Interviewer: The target is a bacterial cytochrome b5 heme-binding domain-containing protein, with this sequence: MVNKTVMKKSTTEADNQPFQWNILSLRLPRLVEAHPGGQQVLHILTTQTRPLWPQTELEVPMATLSARMGAALRSAHNAGHVVRSLESAERILAAQERGLGLVDRHSGVTRGVRVSRLLVLADDGAERFYRQVERLLRRYGPRVLAVRIYADADALGELLFGTKGRARLLMLNHKEAVSAFLLAMTDP

The starting minibinder is: MSEVEKIYLKVVKEIKANPKIPEEQKEKGIKALEKMRKKSKKMNKEEKEDVYYEIIGVGEGMLYN

Predicted starting complex, target first:
């Protein structure tokens, strides 16, 4: 008699989540899906997760910053595909969403839901910072994915901006940069 | 050439070259992009940056399914 309650709870949580952003329903970029490493990417993103901040139900992928991931971030930066602040990321995402909305209303083309933007987050943010990131993910998901790195803002910023650079958030603002970073999360 | 003009031309070219987009939809999308480009000429730097990313949004909506 107890087993039915447990099954209901499991099914209810999967069916009833008002949560539009869900790691388990991710659609990865086409380049990643077609790549031999794509299944490993999906596995990492869905199994190496923790709550974005202590009281949220929103889990995000966690990753150790590898040399390959660092190289992918530098390449994205050199190509002009890195946005360095939460404020700039919010403005750009809002503008892109307005463009997407025009297509939805005027052309009849169905909007895709694949991940096209990636937030790379330092691990030393205040709770308020992660709450702001969560609002952004809920507003613009499922197209926007976040990955939280086991590194502080100094380590993340120095990678791209030199000595004493700081970055708590980097947004990869181009599908090719997103794909390269995700594939860099895998072992060669 | 301005950054808005550059991205406008790139996105229009990509839309025109895509055989999977019906011609009626191409015409509507390009017309919207042209209107955005023309309005941007009277805008300040920050507003032009918004239009730049709006044009990217149109392109992704039409090209990336």

Designer: All structures and binding outcomes here come from computer prediction, not from measurement.

Interviewer: What happens with D50E/Y53F/E60D in the binder?

Designer: This candidate is predicted to destabilize the complex, so the starting design remains the current lead. All three edits sit in the binder's third helix. D50 forms salt bridges with the target's R91 and R98, whereas the longer E50 keeps only the one to R98. F53 still rests against the target's I92, and D60 still pairs with its R117. The lost bridge may matter, but the edits cannot be judged separately.

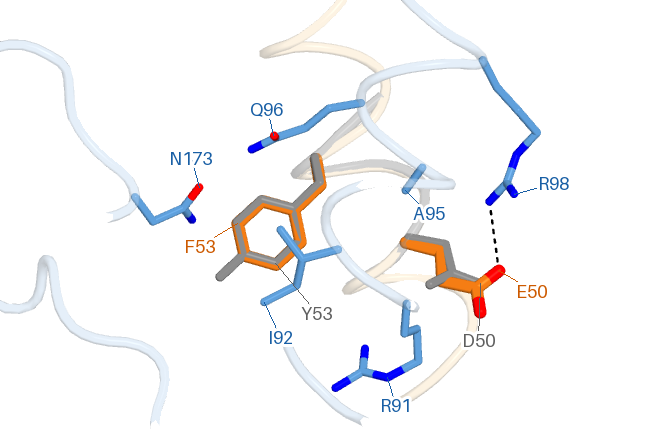
Binder edits Y53F and D50E near target R91, I92, Q96 and R98, with old side chains in gray, new ones in orange and target residues in blue. In every panel, a dashed line is a polar contact in that particular model; only those that persist from model to model count as bonds in the text.

Interviewer: How about K28I/I56V/N65S?

Designer: Predicted stability is about the same, and the edits are not kept. In the binder's second helix, I28 settles against the target's H106, which K28 only grazes. Residue 56 just brushes the target's Q96 and R117 either way. At the binder's tail, S65 retains the hydrogen bond that N65 makes to the target's R30, as suits a bond made through the backbone.

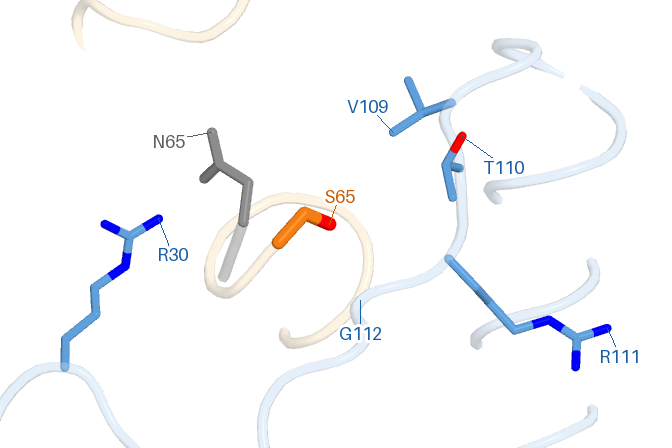
Binder edit N65S beside target R30 and the stretch from V109 to G112.

Interviewer: And E54M alone?

Designer: The model predicts a less stable complex, so the current lead stands. Binder E54 lies against A95 and R98 on a target helix and forms a salt bridge with R98. Methionine preserves the packing but has no charge to offer the arginine. That makes the bridge a possible cause, though one substitution cannot show that a negative charge is required.

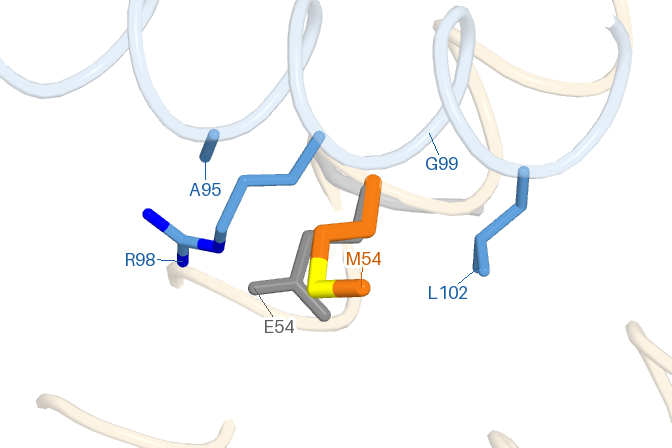
Binder edit E54M with target A95, R98, G99 and L102.

Interviewer: What does reversing a charge with E46R do?

Designer: It leaves the predicted stability essentially unchanged, and is not adopted here. E46, early in the binder's third helix, packs and forms a salt bridge with the target's R91. R46 keeps a backbone hydrogen bond to R91 but puts two positive charges close together. Meanwhile, binder E60 gains a salt bridge with the target's R143, which may offset the cost.

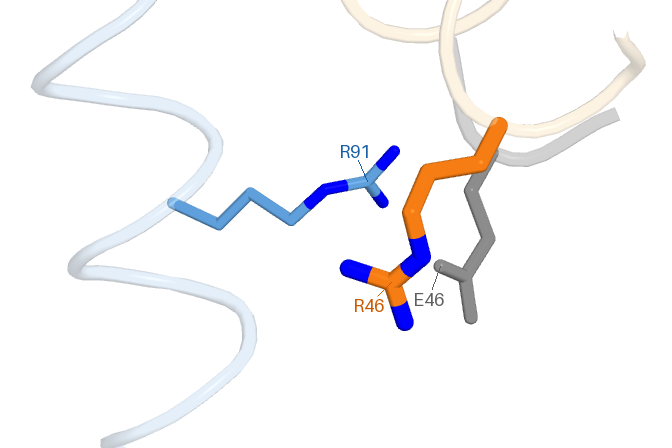
Binder edit E46R next to target R91.

Interviewer: What about M62K?

Designer: That edit is predicted to destabilize the complex and is dropped. M62, at the end of the binder's third helix, lies against the target's V103. Lysine touches the same valine, so the contacts alone do not explain the result. Plausibly, a charged amino group is less comfortable than methionine beside this nonpolar surface.

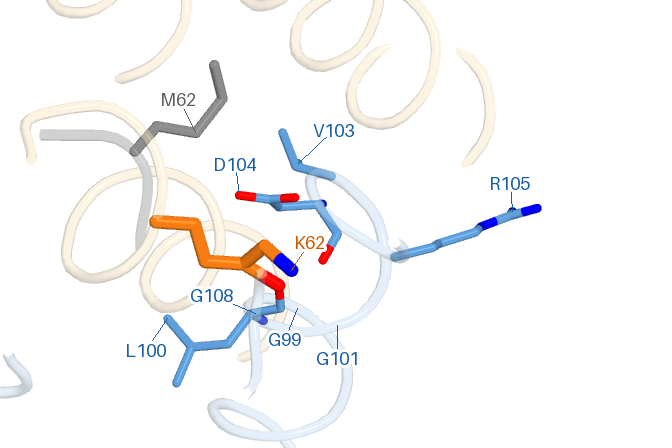
Binder edit M62K near target L100, V103 and D104, with the old binder laid onto the new pose.

Interviewer: How does E46R/Y53Q fare?

Designer: The pair is predicted to stabilize the complex and becomes the current lead. Binder R46 packs against the target's R91, with like charges in place of the salt bridge. Q53 maintains the tyrosine's contact with the target's I92 and adds a hydrogen bond to its Q96, which binder I56 now also leans on. Since E46R alone is neutral, Y53Q probably supplies the gain. Glutamine suits a mixed surface, with a short hydrocarbon stem for the isoleucine and an amide tip for the polar neighbor.

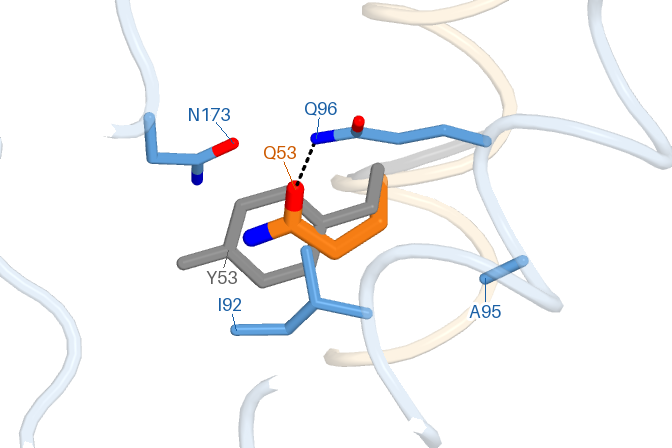
Binder edit Y53Q with target I92, A95, Q96 and N173.

Interviewer: Starting from that lead, what does R46W/G57T give?

Designer: A large predicted destabilization, and both edits are discarded. In the current lead, binder R46 lies against the target's R91, while G57, in the third helix, lightly touches its Q96, G99 and L100. The candidate has no reliable predicted binding arrangement, so its contacts cannot be read. A branched threonine might crowd the space around glycine, but the bulky tryptophan could also be responsible.

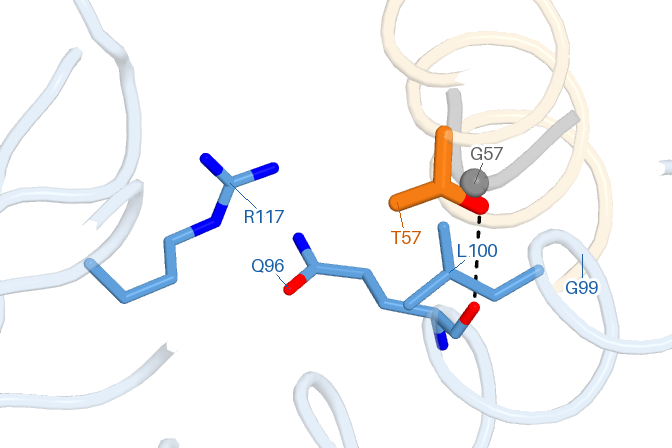
Binder edit G57T with target Q96, G99, L100 and R117.

Interviewer: Returning to position 54, what about E54K?

Designer: The complex is predicted to be about as stable as before, and E54 stays. Lysine gives up the salt bridge to the target's R98 and the contact with A95, but still lies along R98 and reaches the target's L102. So the bridge is not indispensable, and its loss cannot be the whole explanation for E54M. The new leucine contact may compensate, although the two edits are made on different leads.

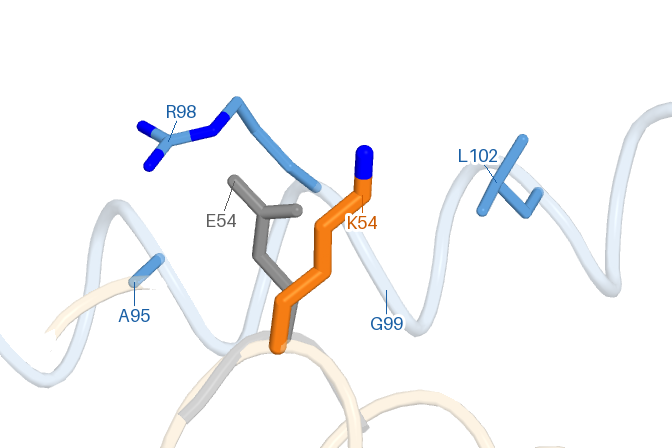
Binder edit E54K with target A95, R98, G99 and L102.

Interviewer: What comes of N18S/M36L/I56V?

Designer: Together they are predicted to stabilize the complex, and all three enter the current lead. Binder residue 18 is in a loop with no consistent target contact. L36, in the second helix, meets the target's L102 as methionine does, and V56 stays against its Q96.

The contact changes appear elsewhere. Binder M62 now also reaches the target's S107 and V109, and binder E60 gains a salt bridge with R143, while binder E49 loses one with R91. The smaller side chains may let the helices seat a little differently, but no single edit can take the credit.

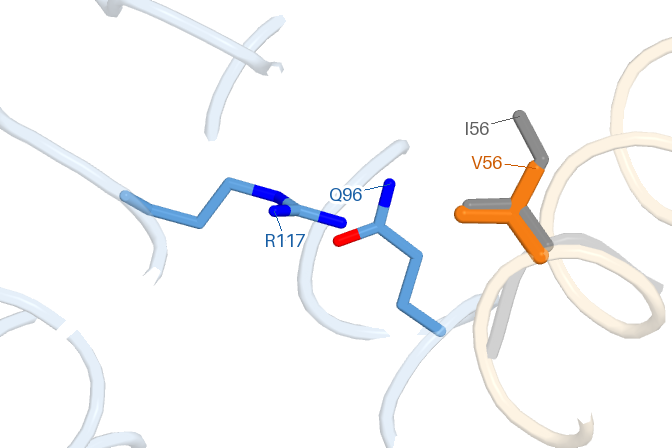
Binder edit I56V beside target Q96 and R117.

Interviewer: What happens with G57R by itself?

Designer: It is predicted to destabilize the complex severely, so glycine stays. Arginine packs against the target's Q96 and L100, which glycine hardly touches, and hydrogen bonds to its S116. However, it brings a positive charge close to the target's R117 and R143. Binder E60 loses its own hydrogen bond to S116, and binder Q25 and V56 lose their packing on the target's V109 and Q96, respectively.

Gains at binder E49 and D50 do not make up for this. I infer that the side chain crowds a close approach between the helices, with repulsion adding to the cost.

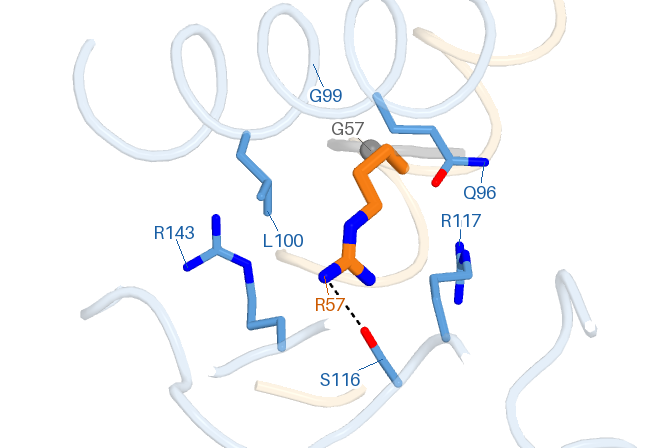
Binder edit G57R among target Q96, L100, S116, R117 and R143.

Interviewer: And R46Y/G57Q, where both new residues are uncharged?

Designer: Predicted stability falls sharply, and the current lead is unchanged. Binder Y46 loses steady contact with the target, including R91. Q57 packs against the target's Q96 and L100 and hydrogen bonds to the Q96 backbone, but the whole binder shifts. Its D50 and Q53 gain contacts with the target's R98 and A95, while its Q25 and K28 lose their packing around the target's H106, S107 and V109. This fits a size problem at 57 even without charge, though R46Y may contribute.

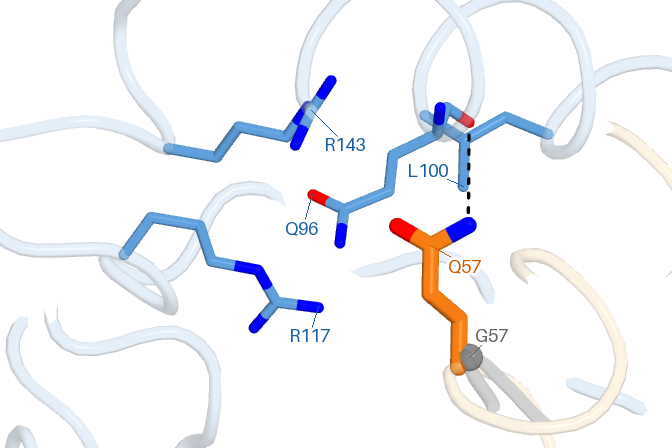
Binder edit G57Q near target Q96, L100, R117 and R143, with the old binder laid onto the new pose.

Interviewer: How does V58Q/Y64H turn out?

Designer: The prediction is a much less stable complex, so neither edit is kept. Binder V58 fits against the target's G99, L102 and V103, and the polar glutamine loses the L102 contact. In the binder's tail, Y64 packs against the target's R114, S116 and K175 and hydrogen bonds to the V115 backbone. The smaller histidine retains only K175.

Binder E60 also loses its bridge to R143, and binder M62 its contacts with S107 and V109. That end of the interface seems to loosen, but either edit could be the cause.

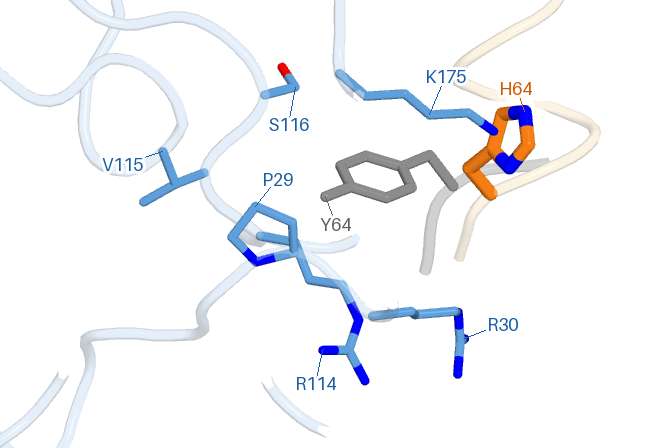
Binder edit Y64H with target P29, R30, R114, V115, S116 and K175.

Interviewer: What about D50S/G57K/N65E?

Designer: These are predicted to destabilize the complex greatly and are set aside. Binder S50 trades the salt bridge with the target's R91 for a hydrogen bond to R98. K57 behaves much like arginine, contacting the target's Q96, L100 and S116 while placing positive charge near R117 and R143. E65 loses the backbone hydrogen bond to the target's R30 and the packing on G112. Binder Q25, K28 and V56 lose contacts too. The resemblance to G57R makes G57K a suspect, without clearing the others.

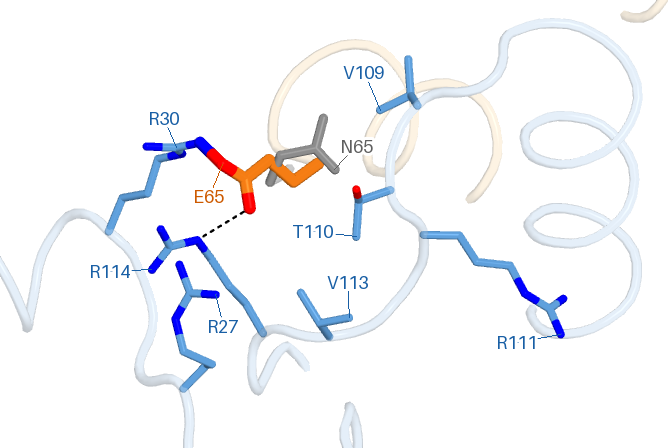
Binder edit N65E near target R27, R30, R111 and R114.

Interviewer: What is the effect of L36F/D50N?

Designer: A loss of predicted stability, so L36 and D50 remain. Binder F36 still meets the target's L102, but neutral N50 gives up the salt bridge with R91 and only skims the target helix. Binder V58 loses contact with L102, and binder M62 with S107. The missing charge, the larger ring or both could account for it.

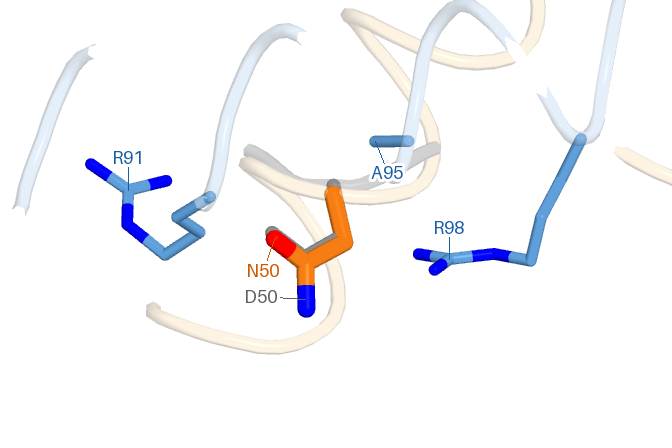
Binder edit D50N with target R91, A95 and R98.

Interviewer: And A32I?

Designer: This edit is predicted to stabilize the complex and joins the current lead. A32, in the binder's second helix, makes no lasting contact with the target. Isoleucine reaches the target's L102 and H106, although binder V58 gives up its own L102 contact. The larger nonpolar side chain probably covers a patch that alanine is too short to reach.

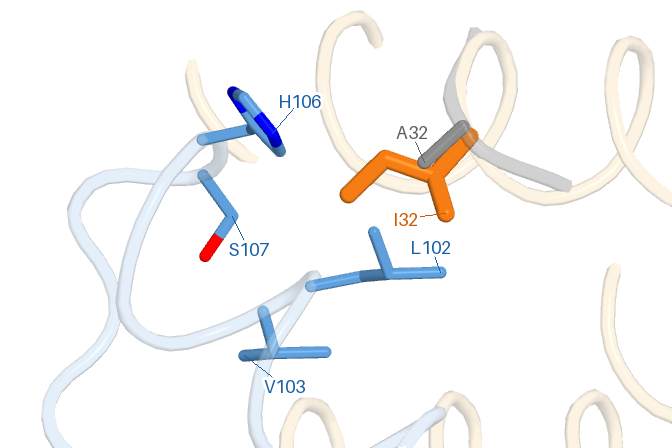
Binder edit A32I with target L102, V103, H106 and S107.

Interviewer: Which design is best overall?

Designer: The one carrying N18S/A32I/M36L/E46R/Y53Q/I56V. It has a confidently modelled interface and is predicted to form a far more stable complex than the starting design. Its sequence is: MSEVEKIYLKVVKEIKASPKIPEEQKEKGIKILEKLRKKSKKMNKREKEDVYQEIVGVGEGMLYN

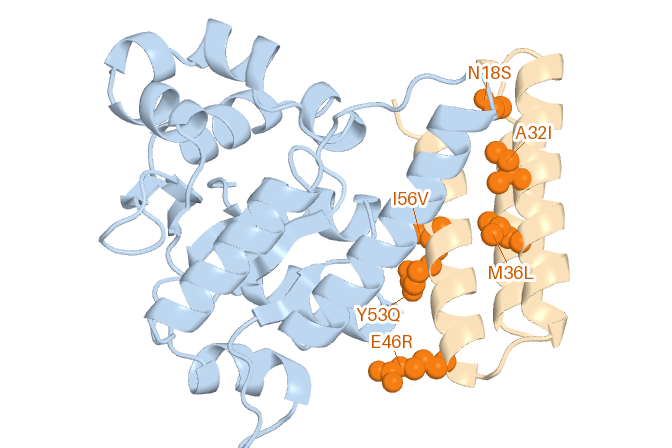
The whole final complex, with the target in pale blue, the binder in pale orange and side chains that differ from the start as orange spheres.

Interviewer: So what does this target want from a binder?

Designer: The predictions favor nonpolar side chains around the target's L102, V103 and H106, supplied by binder I32, L36, V58 and M62. They also favor glutamine at binder 53, where it can both touch the target's I92 and hydrogen bond to Q96.

Acidic binder residues D50, E54 and E60 pair with the target's R91, R98 and R117, though not every salt bridge is essential: binder 46 tolerates arginine and 54 tolerates lysine. In the binder's tail, the predictions support keeping Y64 against the target's R114 to S116 and K175, with the backbone of residue 65 bonded to R30. The evidence for D50, V58, E60 and Y64 comes from contacts and combined edits, so it is less certain.

They argue against methionine at binder 54, lysine at 62 and, most strongly, replacing G57. Every candidate with a side chain there is predicted to be much less stable, even when that side chain makes new contacts.